Q: The target is a DNA-binding MarR family transcriptional regulator: MSSPGMPDPMAKRLGYALKRAQHALRTWMDETLRHLDLTTPQYAALSAIELDPGISSAALARAAFVTPPTMQGIVTNLERAGLLKRSSDLSHGRILRSELTRKGAKKLQEAHVRVEKIEAIAASFLSPEEIRNLAAQLIACADAFGAANPSRSAGKASKARSIDSMTLRKSRP

The starting minibinder is: PSENGKPTPEERRKLYAYQLALQQLYAGELANILLDEGASEEEKARRAAEAYEAFRERYSKIERRLQ

Modelled complex:
């Protein structure tokens, strides 16, 4: 639903469109993973553990974009389900290291296969070129926001000023 | 691992699936930040920048593994 009266409809529409797309994708992903008795944050946490065996709960929270208390609940539920096991580092007993159990690794592998099928859904109404172009445009937006950073603009201005003095001699007939 | 430093097709598939979930969680977090009516615009911008930094760091680590 568009927001009438917004100062820049284009800028607000992008944020709203991203939210709508995220909700739809999240709903599909949640439903897909629910058949494996997993939530999307649980899937992401298991995936992070797969990449970094022994990862801490704090690092998991960052990797999953949740608060540390939320991640503690996620890890507790996964451990209760037998999908991961936590052990204390003997050299530092306050650090709990998370590792996948064999059951967790197997379930995660099944989840990976199902999550990948999202591409087939996209392909049902977007051509491969349209998907590639959309992804490239989103990356370009991220790069543009980065370039507008005053610190980076100051660096580019310094470089441009140097080029500008050489270009002025050349390009001003 | 079939090749040191190079993912197999199966490992590539797993990393791509994880990237999708990461993007989904990031987009949701960003949306939650932007729609938080109790936060000032300055607070929203700060939290969004922090979320973006965390996203880019994780995304880059996955991309390095994909190479």
């Amino acid at each position: 639903m568009s927001s009438p009266g917004m100062p820049d409809p284009m800028a607000k529409r992008l944020g709203y469109a991203l939210k709508r797309a995220q909700h739809a994708l999240r709903t599909w992903m949640d439903e897909t993973l629910r058949h494996l008795d997993l939530t999307t944050p649980q899937y992401a946490a298991l995936s992070a553990i797969e990449l970094d065996p022994g990862i801490s709960s704090a690092a998991l929270a960052r990797a999953a974009f949740v608060t540390p208390p939320t991640m503690q609940g996620i890890v507790t539920n996964l451990e209760r389900a037998g999908l991961l096991k936590r052990s204390s580092d003997l050299s530092h007993g306050r650090i709990l290291r998370s590792e996948l159990t064999r059951k967790g690794a197997k379930k995660l592998q099944e989840a990976h296969v199902r999550v990948e099928k999202i591409e087939a859904i996209a392909a049902s109404f977007l051509s491969p070129e349209e998907i590639r172009n959309l992804a490239a445009q989103l990356i370009a937006c991220a790069d543009a926001f980065g370039a507008a950073n005053p610190s980076r603009s100051a660096g580019k201005a310094s470089k441009a000023r140097s080029i500008d003095s050489m270009t002025l001699r050349k390009s001003r007939p | 691992p079939s090749e040191n430093g190079k993912p197999t097709p199966e490992e590539r598939r797993k990393l791509y699936a994880y990237q999708l979930a990461l993007q989904q969680l990031y987009a949701g977090e960003l949306a939650n930040i932007l729609l938080d009516e109790g936060a000032s615009e300055e607070e929203k911008a700060r939290r969004a920048a922090e979320a973006y930094e965390a996203f880019r760091e994780r995304y880059s680590k996955i991309e390095r593994r994909l190479q």

A: All structures and outcomes here come from computed predictions, not from measurements.

Q: Round 1 swaps binder tyrosine 52 to leucine, glutamate 57 to tyrosine and arginine 58 to leucine. What happens?

A: On the binder's second helix, Tyr52 touches target Ala142, Arg58 grazes target Ala59 and Ala63, and Glu57 has no lasting partner. The set is predicted to impair binding, so the start remains the current lead. Leu52 meets target Ile139 instead, Leu58 meets target Ala63, and Tyr57 brushes target Asp52. Leucine may cover too little of Tyr52's patch.

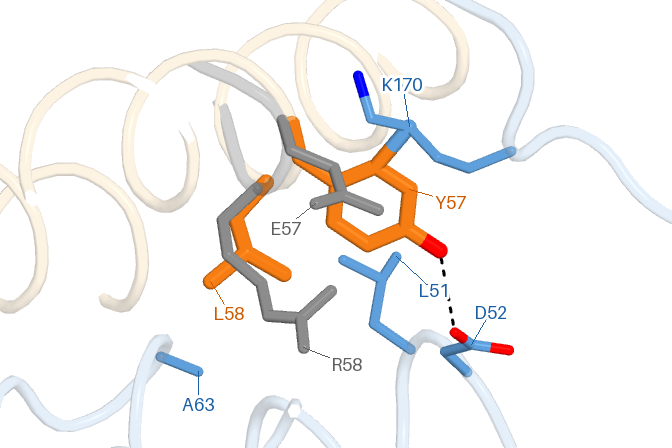
Arginine 58 to leucine and glutamate 57 to tyrosine, old side chains gray and new orange, with target Leu51, Asp52, Ala63 and Lys170 in blue. The close-ups each come from a single predicted structure, whose polar contacts are dashed; the text counts only contacts that most of the models share.

Q: What about leucine 30 to serine, leucine 35 to tyrosine and arginine 65 to glutamine?

A: Leu30 has no stable contact, Leu35 touches target Lys19, and Arg65 bonds to the target's Leu51 backbone and Asp52. The swaps are predicted to improve binding and become the current lead. Only Gln65 keeps a contact, against target Leu51, so the contacts don't explain the gain.

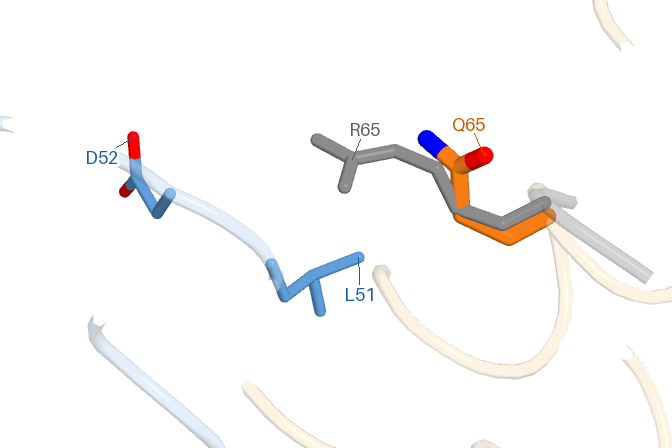
Arginine 65 to glutamine, beside target Leu51 and Asp52.

Q: Round 3 changes the first helix: arginine 13 to alanine, leucine 20 to alanine and glutamine 24 to isoleucine. How does it fare?

A: Arg13 forms a salt bridge with target Glu116, Leu20 lies against target Leu25, Met29 and Ile118, and Gln24 hydrogen-bonds to target Gln22 and Arg26. This variant is less likely to bind, by the model. Those polar bonds vanish, and Ala20 reaches only target Ile118. The alanines are probably too short.

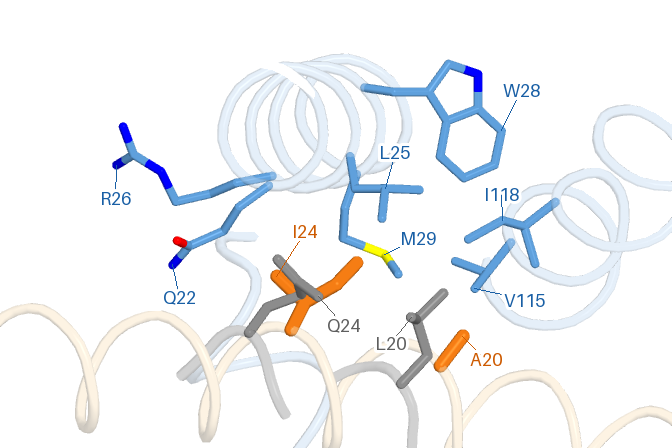
Glutamine 24 to isoleucine and leucine 20 to alanine, with target Gln22, Leu25, Met29 and Ile118.

Q: And serine 60 to glycine with glutamine 65 to arginine?

A: Ser60 has no steady partner, while Gln65 rests on target Leu51. The pair is predicted to be beneficial and is kept. Arg65 also rests on that leucine, and binder Tyr26 gains target Ile163. The earlier salt bridge doesn't reappear here, leaving the reason unclear.

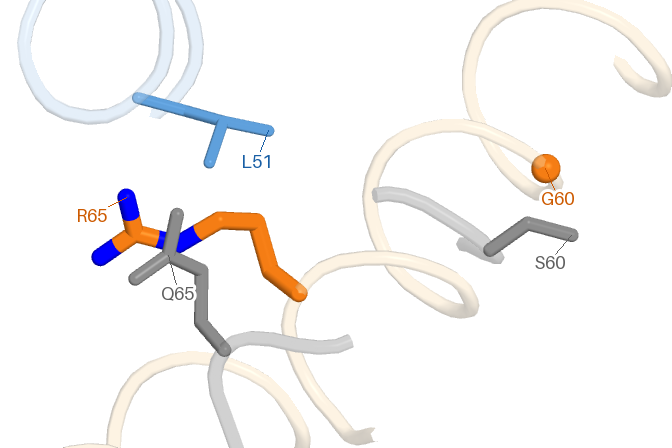
Glutamine 65 to arginine and serine 60 to glycine, with target Leu51.

Q: What follows from glutamine 24 to isoleucine, alanine 31 to leucine and arginine 58 to glutamine?

A: Gln24 bonds to target Gln22 and Arg26, Ala31 is unengaged, and Arg58 touches target Ala63. Together the swaps are predicted to diminish binding. Leu31 reaches target Leu18, Lys19 and Gln22, but the binder moves and its Lys61 leaves target Asp52. Extra bulk at 31 may disturb the fit.

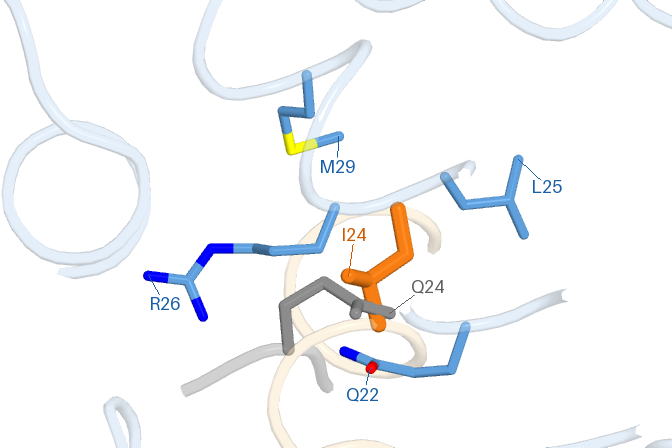
Glutamine 24 to isoleucine, among target Gln22, Leu25, Arg26 and Met29.

Q: Round 6 takes leucine 22 to phenylalanine and serine 30 to leucine. What is the result?

A: Leu22 sits against target Phe65; Ser30 holds no contact. The result is predicted to be deleterious. Phe22 adds target Ala63, but the binder shifts and its Leu25 loses target Phe65. The ring may crowd this hydrophobic patch.

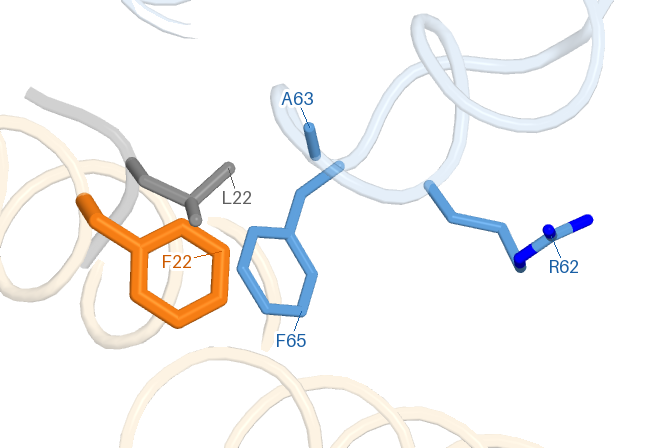
Leucine 22 to phenylalanine, near target Arg62, Ala63 and Phe65.

Q: How about glutamine 23 to tryptophan with alanine 31 to leucine?

A: Gln23 touches target Thr167, and Ala31 has no partner. By the model, this design is less likely to bind. The binder repositions, and neither new side chain settles on the target. Leu31 again accompanies a setback, making it a suspect, though it is never tested alone.

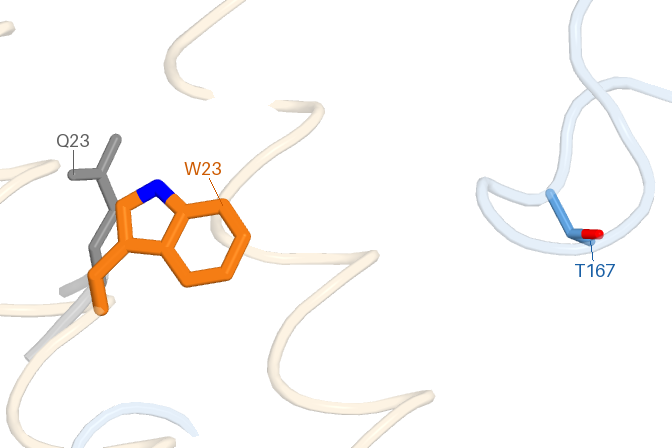
Glutamine 23 to tryptophan, with target Thr167.

Q: Round 8 brings leucine 20 to lysine, glutamine 24 to valine and tyrosine 59 to aspartate. What changes?

A: Leu20 and Gln24 share target Leu25 and Met29, while Tyr59 hydrogen-bonds to the target backbone at Met166 and Thr167. The swaps are predicted to impair binding. Lys20 pairs with target Glu119, but neither it nor Val24 reaches target Met29, and Asp59 loses contact. One salt bridge probably cannot repay the lost packing and hydrogen bonds.

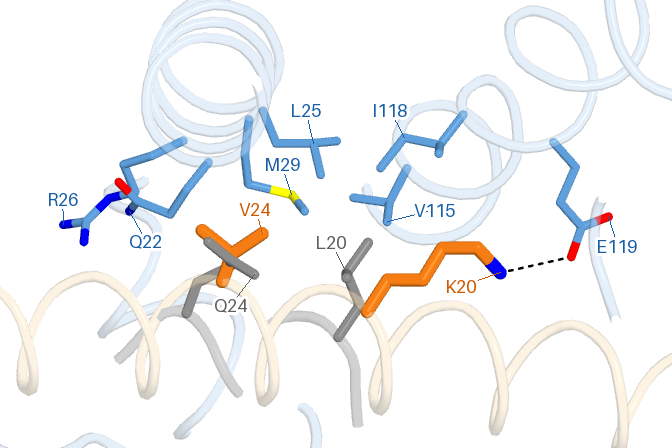
Glutamine 24 to valine and leucine 20 to lysine, with target Leu25, Met29, Ile118 and Glu119.

Q: What of glutamine 23 to tryptophan, glutamine 24 to isoleucine and arginine 58 to glutamine?

A: Gln23 touches target Thr167, Gln24 bonds to target Gln22 and Arg26, and Arg58 meets target Ala63. This combination is predicted to boost binding and becomes the current lead. In a shifted pose, Trp23 lies against target Gln22, Leu25 and Leu138, Ile24 covers target Leu25, Arg26 and Met29, and Gln58 keeps target Ala63. Binder Ala45 and Arg46 gain backbone hydrogen bonds to target Asn149 and Ser151. Burying more hydrophobic surface plausibly helps. All three swaps appeared earlier in losing sets containing Leu31, so context seems to matter.

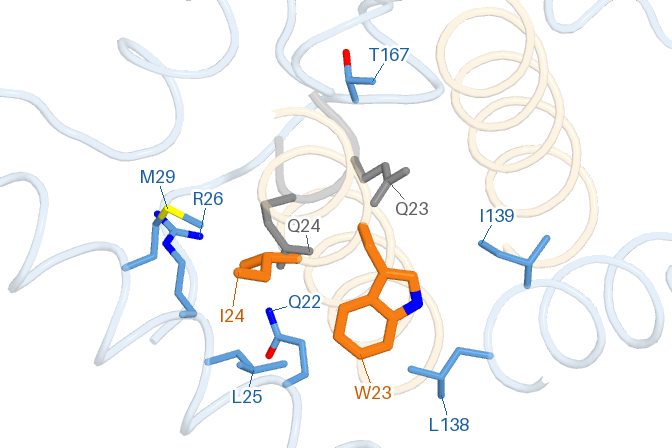
Glutamine 24 to isoleucine and glutamine 23 to tryptophan, with target Gln22, Leu25, Met29 and Leu138.

Q: Round 10 has tyrosine 18 to tryptophan, isoleucine 24 to leucine and alanine 54 to arginine. How does it compare?

A: Tyr18 lies along target Ala44, Ser47 and Ala48, Ile24 against target Leu25, Arg26 and Met29, and Ala54 on target Arg62. It is predicted to be strongly deleterious. Trp18 adds target Leu51, Arg54 adds target Phe65, and Leu24 keeps the same partners, while binder Arg46 loses its bond. The contacts hardly explain so large a drop.

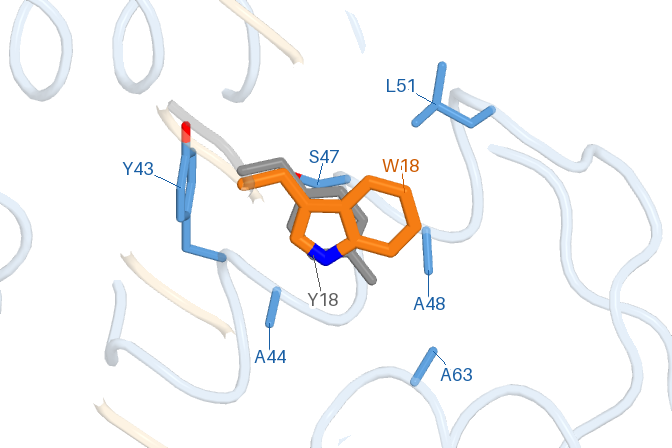
Tyrosine 18 to tryptophan, beside target Ala44, Ser47, Ala48 and Leu51.

Q: What do leucine 22 to phenylalanine and serine 30 to leucine do on this newer lead?

A: Leu22 still touches target Phe65, and Ser30 remains free. They are predicted to diminish binding sharply. Leu30 finds target Phe145 and Phe22 finds target Ala63, but binder Phe22 and Phe55 both lose target Phe65. Both attempts thus suggest disrupted packing around that ring.

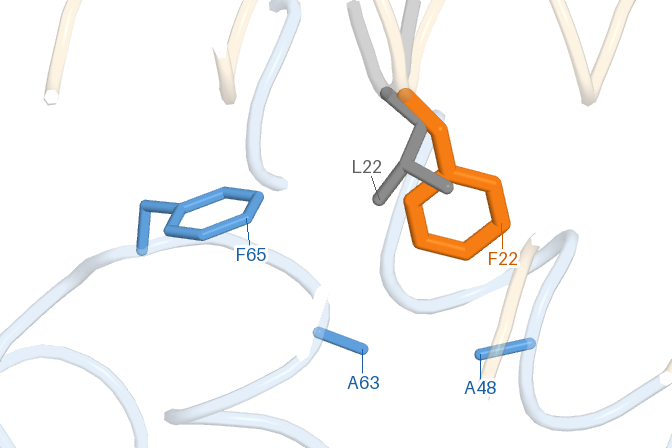
Leucine 22 to phenylalanine, with target Ala48, Ala63 and Phe65.

Q: And alanine 21 to glutamate, alanine 27 to tyrosine and tyrosine 59 to phenylalanine?

A: The old residues touch target Tyr43, Gln22 and Ile139, respectively. The model makes this variant far less likely to bind. Glu21 hydrogen-bonds to target Ser47 and Tyr27 adds target Leu18, but binder Ala17 and Tyr18 lose target Val115 and Ala44. A large, charged residue at 21 may fit poorly where a methyl group sat.

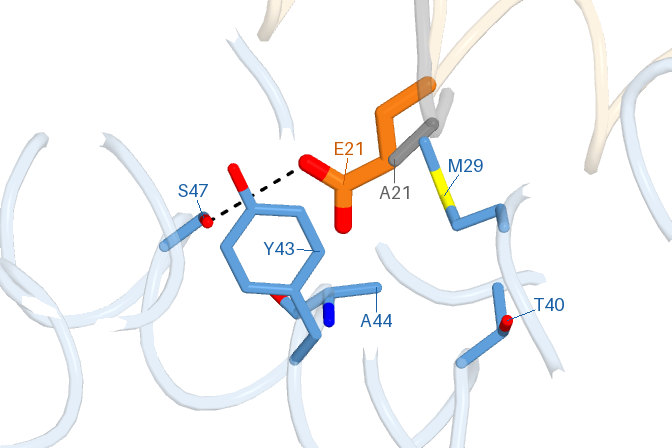
Alanine 21 to glutamate, among target Met29, Tyr43, Ala44 and Ser47.

Q: Round 13 swaps alanine 51 to aspartate and glutamine 58 to aspartate. With what effect?

A: Ala51 touches target Phe65, and Gln58 target Ala63. The pair is predicted to impair binding severely. Both aspartates keep those neighbours, but the binder shifts and its Leu22 loses target Phe65. Charges probably shed water here without compensation from these nonpolar partners.

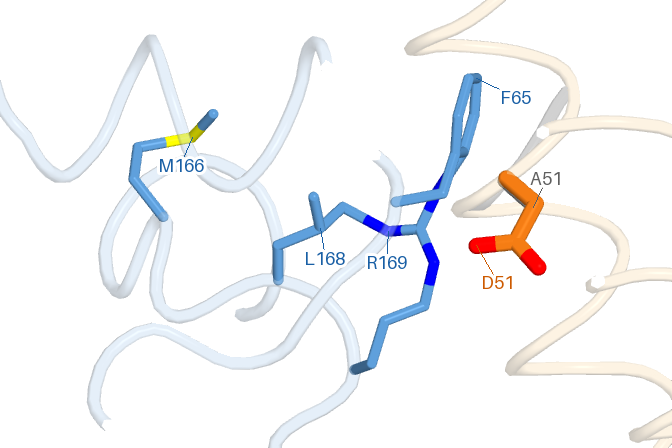
Alanine 51 to aspartate, near target Phe65, Met166, Leu168 and Arg169.

Q: What about tyrosine 35 to phenylalanine with tyrosine 59 to aspartate?

A: Tyr35 rests on target Lys19, and Tyr59 on target Ile139. This is predicted to be deleterious. Phe35 only skims its partner, Asp59 disengages, and the binder moves, separating its Trp23 from target Leu138. As in round 8, aspartate seems a poor substitute for the ring at 59.

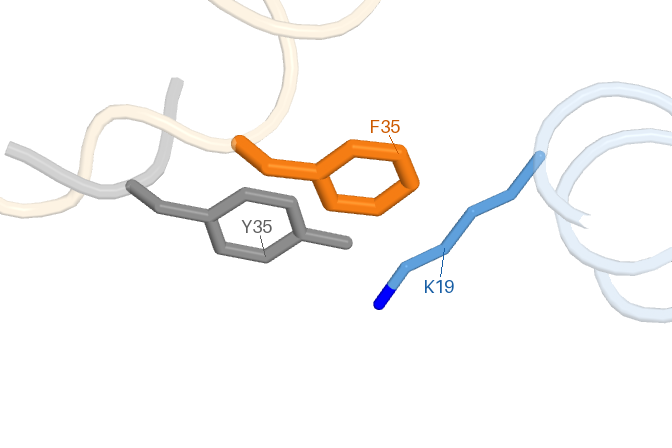
Tyrosine 35 to phenylalanine, beside target Lys19.

Q: How do tryptophan 23 to leucine, alanine 27 to asparagine and glutamate 29 to lysine fare?

A: Trp23 spans target Gln22, Leu25 and Leu138, Ala27 touches target Gln22, and Glu29 target Phe65. They are predicted to diminish binding greatly. Asn27 and Lys29 retain their partners, but Leu23 holds none, and three backbone hydrogen bonds disappear as the pose changes. Leucine likely lacks tryptophan's reach.

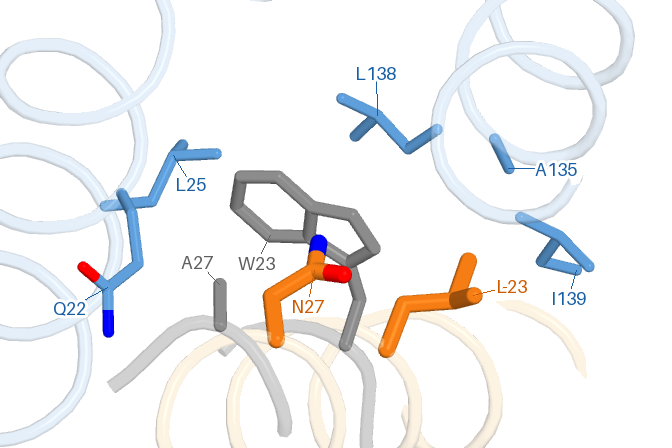
Tryptophan 23 to leucine and alanine 27 to asparagine, with target Gln22, Leu25 and Leu138.

Q: Round 16 pairs tyrosine 26 to isoleucine with glutamate 53 to aspartate. What happens?

A: Tyr26 contacts target Phe65, and Glu53 grazes target Arg152. The design is much less likely to bind, by the model. Ile26 keeps its partner and Asp53 forms a salt bridge with that arginine, but the binder moves and its Tyr52 loses target Ala142 and Asp143. An aromatic ring at 26 may help position the second helix.

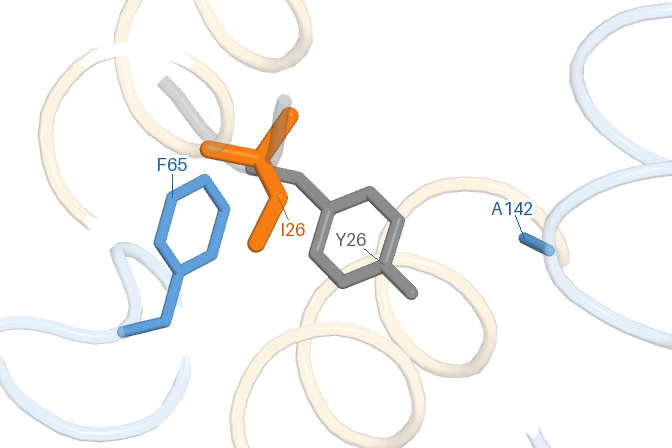
Tyrosine 26 to isoleucine, with target Phe65 and Ala142.

Q: And alanine 21 to leucine, tyrosine 26 to phenylalanine and tyrosine 52 to phenylalanine?

A: Ala21 touches target Tyr43, Tyr26 target Phe65, and Tyr52 target Ala142, Gly146 and Arg152 while hydrogen-bonding to target Asp143. The set is predicted to be highly deleterious. Leu21 and Phe26 add target Ala44 and Ala142, respectively, but Phe52 reaches only target Ile139 and binder Leu20 loses target Met29. Both the missing hydroxyl at 52 and bulk at 21 could contribute.

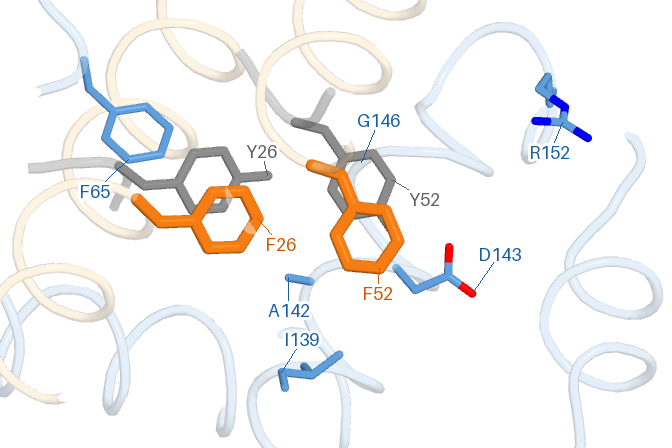
Tyrosine 52 to phenylalanine and tyrosine 26 to phenylalanine, with target Phe65, Ile139, Ala142 and Asp143.

Q: What comes of lysine 14 to leucine, isoleucine 33 to threonine and arginine 47 to glutamine?

A: Lys14 forms a salt bridge with target Glu50, hydrogen-bonds to target Gln109 and touches target His112. Ile33 is unengaged, and Arg47 brushes target Ser165. The swaps are predicted to impair binding heavily. Leu14 keeps only the histidine, and the other two hold no contact. Losing lysine's polar bonds is the likeliest cause.

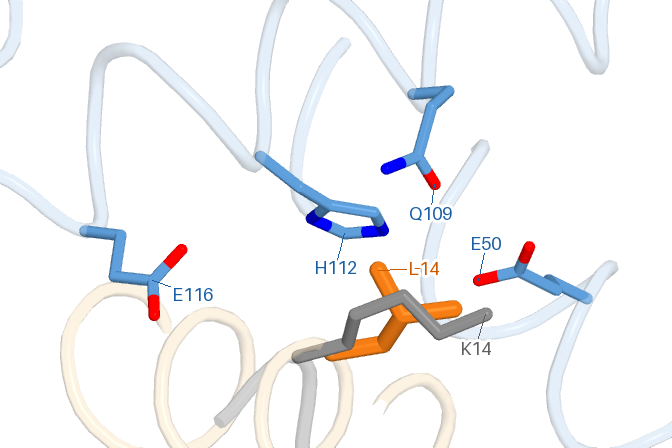
Lysine 14 to leucine, among target Glu50, Gln109 and His112.

Q: Which design is best overall?

A: The round 9 design, which also builds on rounds 2 and 4, is far more likely to bind than the start, by the model. Its new residues are Trp23, Ile24, Ser30, Tyr35, Gln58 and Gly60, with Arg65 restored.

Its sequence is: PSENGKPTPEERRKLYAYQLALWILYAGESANILYDEGASEEEKARRAAEAYEAFREQYGKIERRLQ

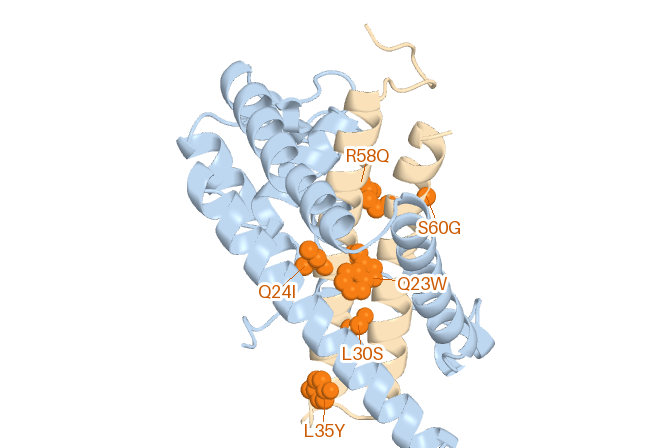
The whole final complex, target pale blue and binder pale orange, with side chains that differ from the start as orange spheres.

Q: What does this target want from a binder?

A: Swaps always came in groups, so each position's role is inferred. On the binder's first helix, the predictions favor a large aromatic at 23 and aliphatic residues at 20 and 24, together covering target Leu25, Met29, Ile118 and Leu138. They also favor positive charges at 13 and 14, facing target Glu116 and Glu50, and a small alanine at 21.

Target Phe65 is best surrounded by binder Leu22, Leu25, Tyr26, Ala51 and Phe55. On the second helix, the predictions favor tyrosine at 52, bonding to target Asp143, and a ring at 59 against target Ile139. They disfavor added bulk at binder positions 21, 22 and 31, aspartate at 51, 58 or 59, and new contacts gained by displacing established ones.